# Substitutions in a nanobody against a DUF7417 domain-containing protein from the DPANN group

Target sequence: MKVRAMKFYKELNLYLATAYAEGFCEGESGTEEEQICAWQWLIDTGTCWQLQGFFGRTAQSLIEQEICGKAKKGFPRK

Starting nanobody (VHH), numbered sequentially along the chain: EVQLVESGGGVVQPGGSLRLSCVASRIDVSRNIMAWYRQTPGNQRDWLATIFMDGSTDYADSVKGRFTVSRDNAKNTVYLQMNSLRPEDTALYYCRDILRNYWGQGTLVTVSS

Modelled complex:
């Protein structure tokens, strides 16, 4: 999954990843690649399952459709 | 470039119904995750409903049981059926392609007596 190698992935945190996934604030102008990257970050950290409603169901769908991968040991890394 | 065009908004009395449409171009709605949001002046857009690639749906608690998202793949259109409308549902309604992050321009729904 090449989104984990993006510079953008390494710069994500909880705020940025949720902003992109929701399409708010900094995420209003997110590209498709940045959107997939943010969702992958939320999956890798397990954060999508700790947030309500929208995030968990959408993350599950992205994994089932192979748009995102399941959480991977060692990600996100420093 | 993806284009989403909402329509079907209007003025309706409390308890009434409306069906909104979102016609997509340059994407296939059945192969994308499509969602409806609404926005009131001075506030962030609120997520309402999602229709996933497999046709399954999810709803915000505030609209569950009153709103139904659906699609017609032959018309490349996503619908939002809104029943039991309340003054609080007055807003500009948007459809969104979640991953491509495209929004329509919105269609206005006004619920007033």
């Amino acid at each position: 999954m090449k989104v984990r190698a993006m510079k953008f992935y390494k710069e994500l945190n909880l705020y940025l990843a949720t902003a992109y996934a929701e399409g708010f604030c900094e995420g209003e102008s997110g590209t498709e690649e940045e959107q997939i990257c943010a969702w992958q970050w939320l999956i890798d950290t397990g954060t999508c399952w700790q947030l309500q409603g929208f995030f968990g169901r959408t993350a599950q769908s992205l994994i089932e459709q192979e748009i995102c991968g399941k959480a991977k040991k060692g990600f996100p890394r420093k | 470039e993806v284009q989403l065009v909402e329509s079907g908004g209007g003025v309706v009395q409390p308890g009434g119904s409306l069906r909104l449409s979102c016609v997509a171009s340059r994407i296939d709605v059945s192969r994308n995750i499509m969602a409806w949001y609404r926005q009131t002046p001075g506030n962030q857009r609120d997520w309402l409903a999602t229709i996933f690639m497999d046709g399954s749906t999810d709803y915000a608690d505030s609209v569950k049981g009153r709103f139904t998202v659906s699609r017609d793949n032959a018309k490349n259109t996503v619908y939002l059926q809104m029943n039991s409308l309340r003054p609080e549902d007055t807003a500009l309604y948007y459809c969104r392609d979640i991953l491509r992050n495209y929004w329509g321009q919105g269609t206005l729904v006004t619920v007033s007596s």

All structures and effects on binding reported here came from computation rather than experiment.

## CDR3 and CDR1

After I98R in round 1, the binder was predicted to bind far more loosely than the parent (the best design so far, here the starting nanobody). Ile98 in CDR3 had rested against target Phe54 and hydrogen-bonded through its backbone to target Gln35. The variant could not be placed reliably, but a long, charged side chain probably made a poor partner for the aromatic ring.

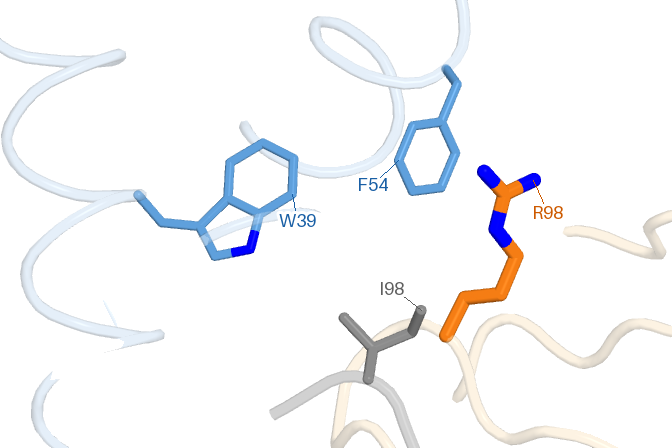
I98R near target Trp39 and Phe54, with the old side chain gray, the new one orange and the target's residues blue. These views use one predicted model apiece and draw its polar contacts as dashes; the text counts only contacts that most of the models share.

In round 2, the computed affinity conferred by I33H trailed the parent's by a wide margin. Ile33 in CDR1 had made a nonpolar contact with target Leu62. No dependable binding mode emerged, suggesting that a polar ring could not replace that contact in these surroundings.

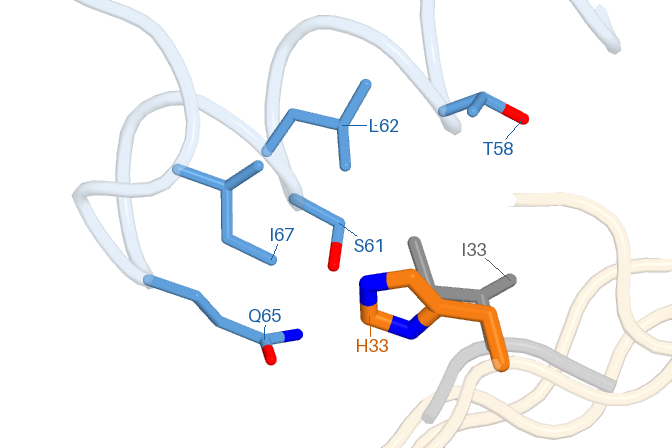
I33H with target Thr58, Ser61, Leu62, Gln65 and Ile67.

The N101T variant of round 3 seemed, in the model, to bind much less strongly than the parent. Asn101 in CDR3 had hydrogen-bonded to the backbone of target loop residues Gly27, Glu28 and Gly30 and lain against Gln35. The variant's placement was uncertain; threonine's shorter, branched side chain presumably could not reproduce the amide's bonds.

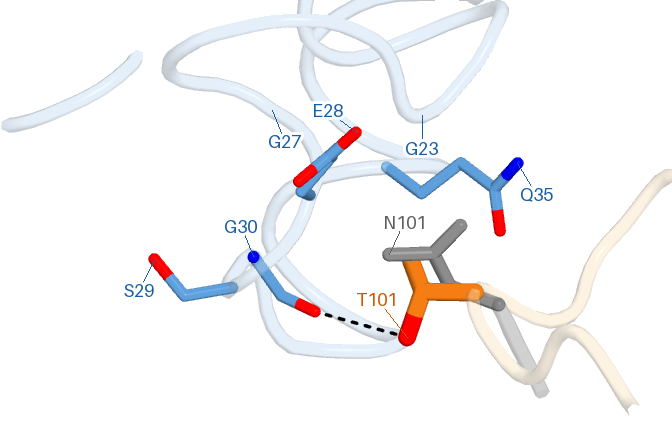
N101T beside target Gly23, Gly27, Glu28, Ser29, Gly30 and Gln35.

Carrying L99I in round 4, the binder outperformed the parent in predicted binding. Leu99 in CDR3 had touched target Leu62 and Ile67. Isoleucine kept Leu62 and exchanged Ile67 for Glu32 and Ile36, while framework Trp103 gained contact with target Gly23. Branching closer to the backbone may have fitted these helical surfaces better without sacrificing hydrophobicity. L99I was carried forward.

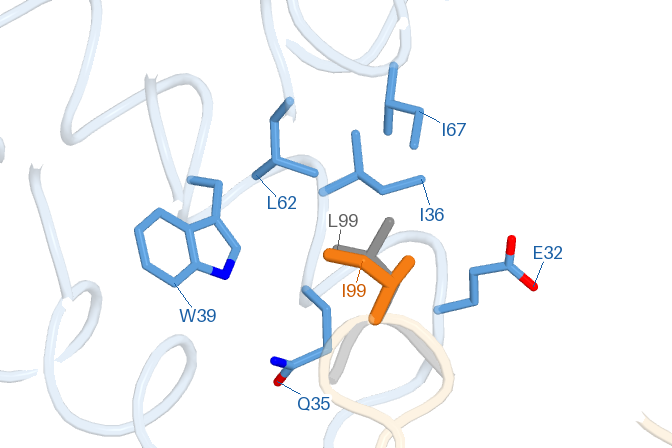
L99I among target Glu32, Gln35, Ile36, Trp39, Leu62 and Ile67.

## CDR2 and the other binding loops

In silico, the affinity of the F52Y variant in round 5 declined sharply relative to the parent. In CDR2, both Phe52 and its replacement lay against target Arg57, Thr58 and Ser61, so the contacts did not explain the loss. The added hydroxyl may have shed water without finding a partner.

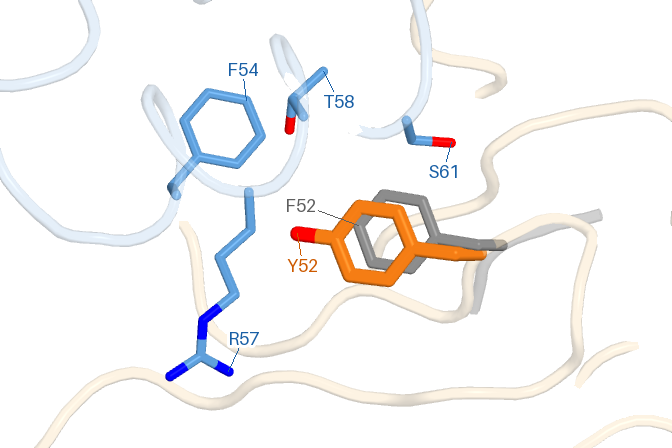
F52Y with target Phe54, Arg57, Thr58 and Ser61.

After I33N/D54E/D58N in round 6, the binder was expected to bind far more loosely than the parent. Ile33 had contacted target Leu62, while in CDR2 Asp54 had grazed target Arg57 and Asp58 had leaned on it. The variant had no reliable arrangement. Losing a nonpolar contact or a negative charge near the arginine could have mattered, but the substitutions were not separable.

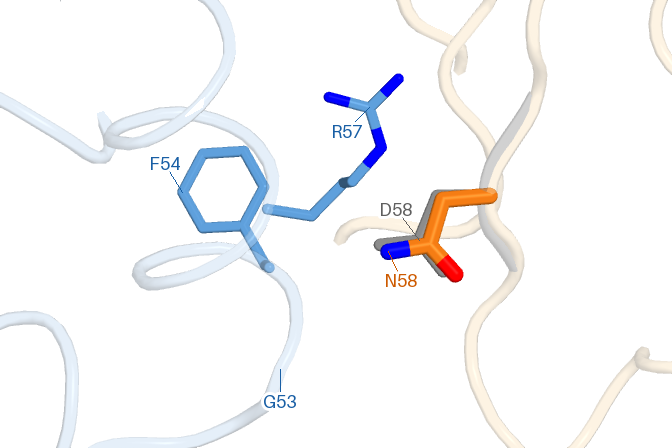
D58N near target Gly53, Phe54 and Arg57, with the variant superposed on the parent's pose.

Round 7 repeated I33H, now alongside Ile99, and its predicted affinity again fell far short of the parent's. The contact of Ile33 with target Leu62 gave way to an unresolved binding mode, so the CDR3 change had apparently not made histidine easier to accommodate.

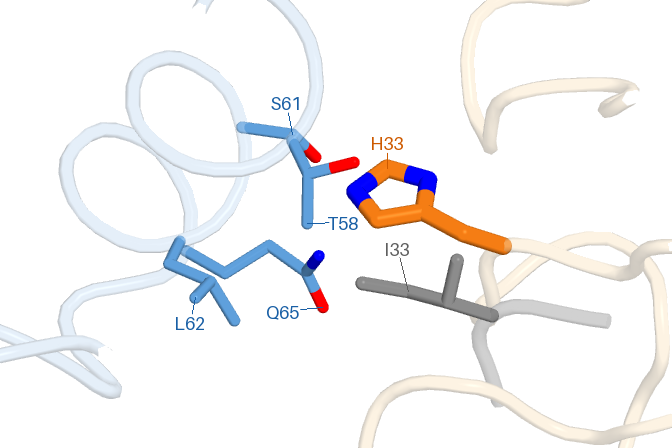
I33H beside target Thr58, Ser61, Leu62 and Gln65.

In round 8, the N101D variant appeared by calculation to bind much less strongly than the parent, and its position on the target was unclear. Aspartate has nearly the shape of asparagine but cannot donate hydrogen bonds, which Asn101 may have done to the target backbone at Gly27, Glu28 and Gly30. It also brought negative charge toward an acidic loop.

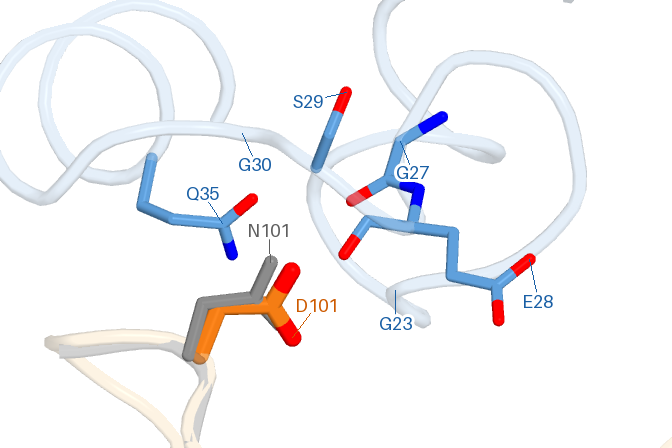
N101D, laid onto the parent's pose, with target Gly23, Gly27, Glu28, Ser29, Gly30 and Gln35.

With R100H in round 9, the binder roughly matched the parent in modelled binding. Arg100 in CDR3 had only brushed target Glu32, whereas histidine settled against it. Closer contact from a mostly neutral ring seemed to add little, and the parent was retained.

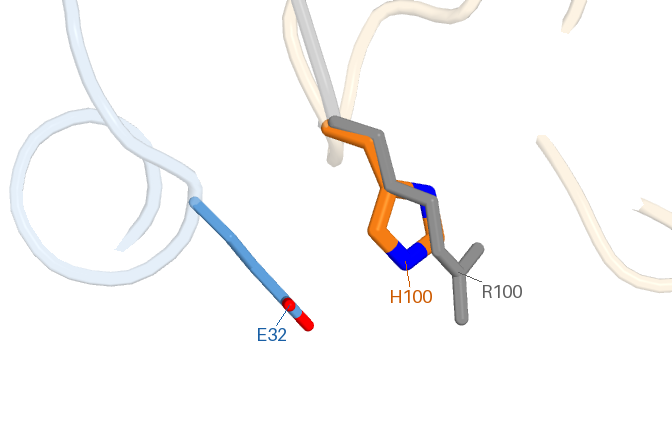
R100H next to target Glu32.

In round 10, the computed affinity of the I33H/F52Y/M53P variant improved over the parent. His33 preserved the contact with target Leu62 and added a hydrogen bond to Ser61. Tyr52 stayed against target Arg57, Thr58 and Ser61, now hydrogen-bonding to Thr58, and Pro53 in CDR2 met target Gln65 as methionine had. Binder Asp54 also gained a salt bridge with target Arg57, although it came close to the similarly charged Glu64.

I33H and F52Y had each been very unfavorable alone on this same parent, so their effects depended on context. Proline may have shaped CDR2 to let the polar groups find partners, or the two rings may have accommodated each other; M53P was never tested alone. All three substitutions were carried forward.

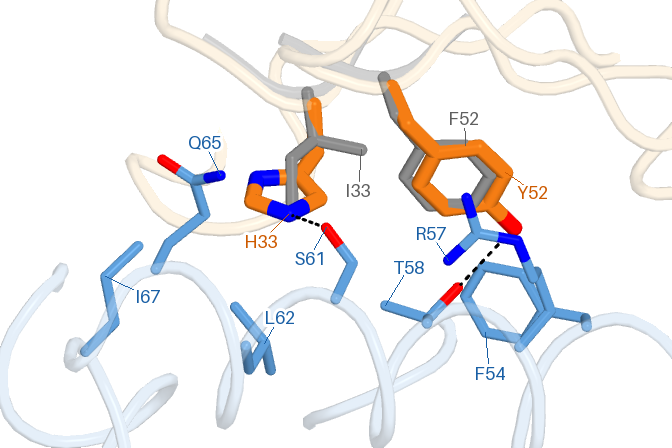
F52Y and I33H with target Phe54, Arg57, Thr58, Ser61, Leu62, Gln65 and Ile67.

## The CDR3 face and its neighbors

After R96I/I99V/R100G in round 11, the binder was predicted to hold the target far more loosely than the parent. In the parent's CDR3, Arg96 had hydrogen-bonded to the backbone of target Tyr20, Ala21 and Glu22, Ile99 had met Ile36 and Leu62, and Arg100 now had a salt bridge with Glu32. The variant lacked a trustworthy model. Removing both positive charges and trimming a nonpolar side chain could each have contributed.

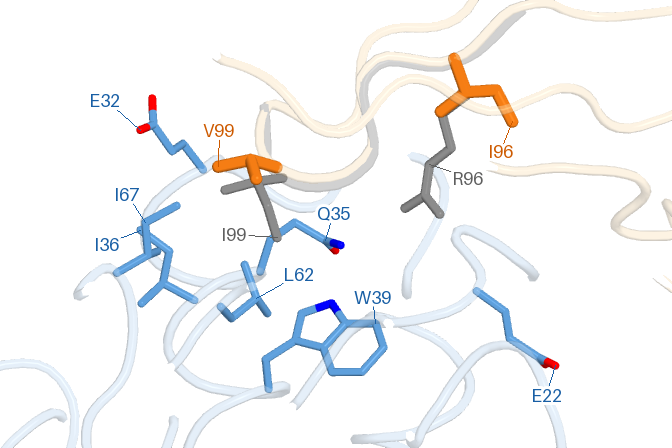
I99V and R96I, overlaid on the parent's pose, with target Glu22, Glu32, Gln35, Ile36, Trp39, Leu62 and Ile67.

The modelled affinity conferred by P53V/I98N/R100P in round 12 lay far below the parent's. Pro53 had contacted target Gln65, Ile98 had engaged Phe54 and Gln35, and Arg100 had paired with Glu32. No convincing complex was obtained. A polar residue facing Phe54, the lost charge and altered backbone constraints in both loops were all plausible causes.

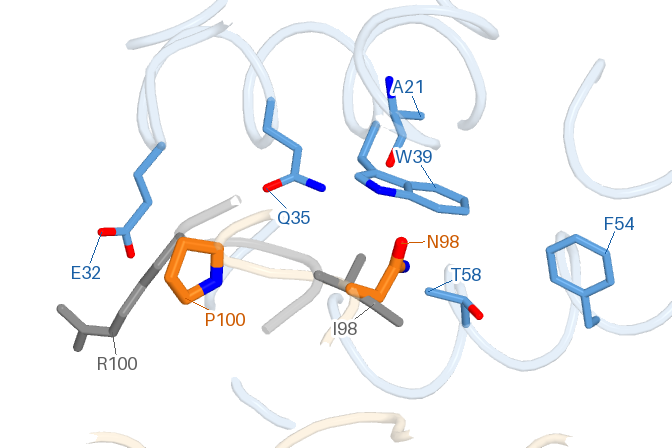
I98N and R100P with target Ala21, Glu32, Gln35, Trp39, Phe54 and Thr58.

The R100K variant of round 13 seemed, computationally, to bind more strongly than the parent. Lysine kept the salt bridge with target Glu32 and also lay against that residue, perhaps because its slimmer end fitted more closely than arginine's. Binder Tyr52 lost its hydrogen bond to target Thr58, which suggested that this bond was dispensable. R100K was carried forward.

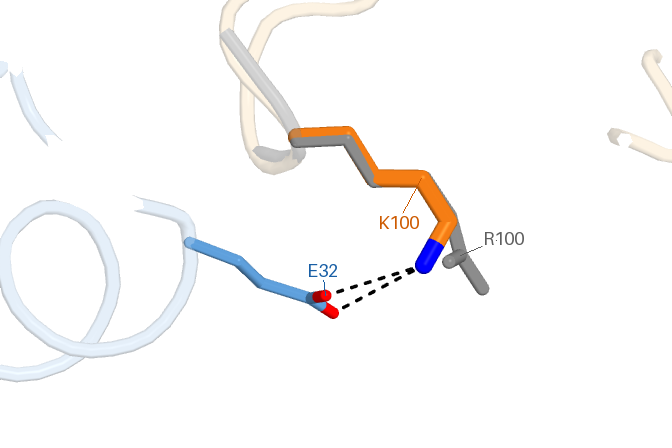
R100K beside target Glu32.

Bearing I99A in round 14, the binder greatly underperformed the parent in predicted binding. Ile99 had spanned target Ile36 and Leu62. The variant could not be positioned with certainty, and a methyl group was probably too small to fill this nonpolar space.

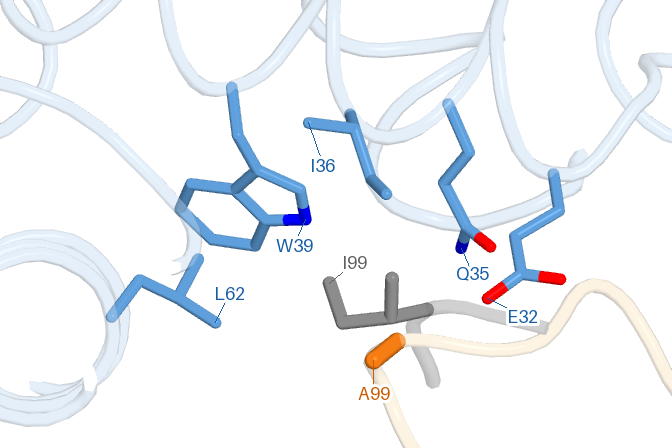
I99A among target Glu32, Gln35, Ile36, Trp39 and Leu62.

In silico, the affinity of the Y52Q/R96Y/N101R variant in round 15 dropped steeply relative to the parent. Tyr52 had covered target Arg57, Thr58 and Ser61, while Arg96 and Asn101 had hydrogen-bonded to the target backbone at Ala21 and Glu22 and at Gly27, Glu28 and Gly30, respectively. The binding mode became indeterminate. Replacing the aromatic ring and both backbone anchors at once left no way to apportion the loss.

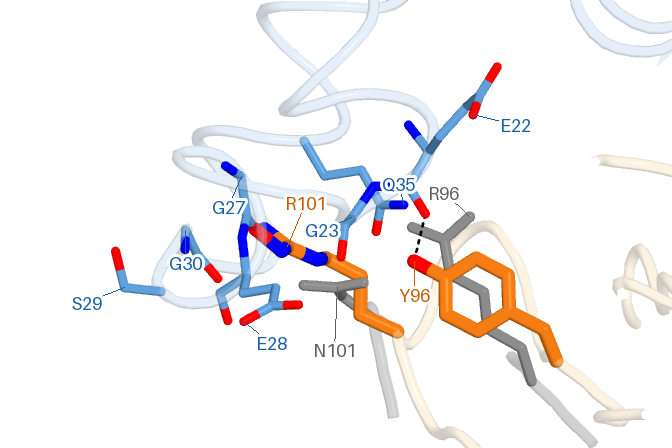
N101R and R96Y with target Glu22, Gly23, Gly27, Glu28, Ser29, Gly30 and Gln35.

After I99F in round 16, the binder was expected to bind far more loosely than the parent. Phenylalanine kept isoleucine's contacts with target Ile36 and Leu62 and reached Gln35 and Trp39, and binder Tyr52 regained its bond to target Thr58. However, binder Arg96 lost its hydrogen bond to the backbone of target Ala21, and binder Asn101 lost contact with target Gln35. The bulky ring may have pushed these neighbors out of position.

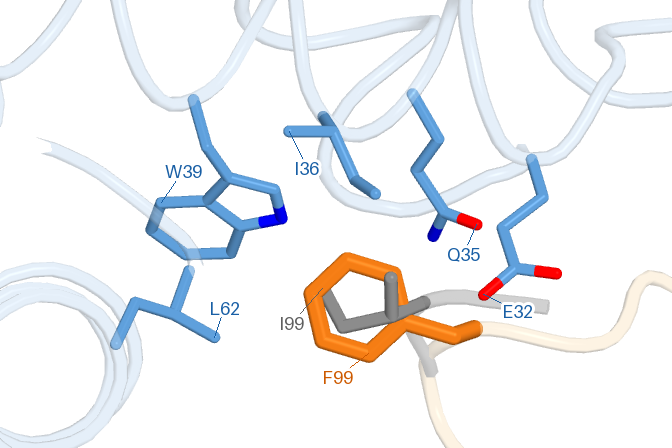
I99F with target Glu32, Gln35, Ile36, Trp39 and Leu62.

## The interface as a whole

The best design, from round 13, carried I33H/F52Y/M53P/L99I/R100K. It had a confidently modelled interface and was predicted to bind far better than the starting nanobody.

Its sequence: EVQLVESGGGVVQPGGSLRLSCVASRIDVSRNHMAWYRQTPGNQRDWLATIYPDGSTDYADSVKGRFTVSRDNAKNTVYLQMNSLRPEDTALYYCRDIIKNYWGQGTLVTVSS

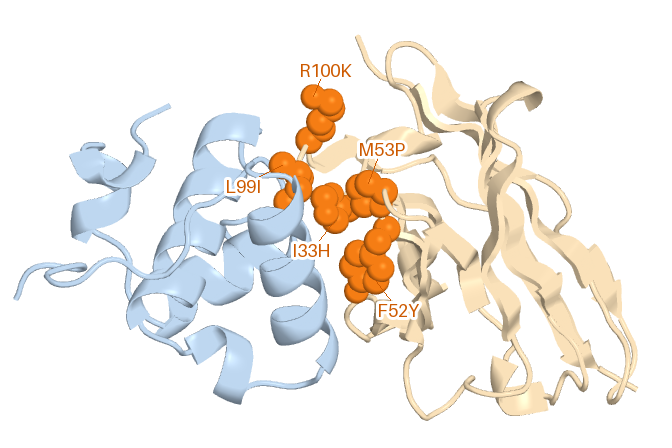
The whole final complex, with the target pale blue, the binder pale orange and side chains that differ from the start as orange spheres.

In CDR3, the predictions favored a nonpolar residue at 98 against target Phe54, isoleucine at 99 between target Ile36 and Leu62, and lysine at 100 paired with target Glu32. They also favored keeping Asn101 and Arg96, which bonded to the target's backbone, although Arg96 was never changed alone.

In CDR1 and CDR2, the preferred arrangement combined His33, bonded to target Ser61, with Tyr52 over target Arg57, Thr58 and Ser61 and Pro53 against target Gln65. Binder Asp54, Ser56 and Asp58 supplied acidic and polar partners for target Arg57. The framework contacts, which were not varied, placed Tyr37 and Arg45 on target Phe24, Trp47 on target Phe54 and Trp103 on target Gly23.

The predictions argued against arginine at 98, a much smaller or bulkier residue at 99, even near mimics of asparagine at 101, and introducing His33 or Tyr52 alone. Overall, they favored closely sized nonpolar side chains and well-partnered polar groups, with CDR1 and CDR2 substitutions judged in combination.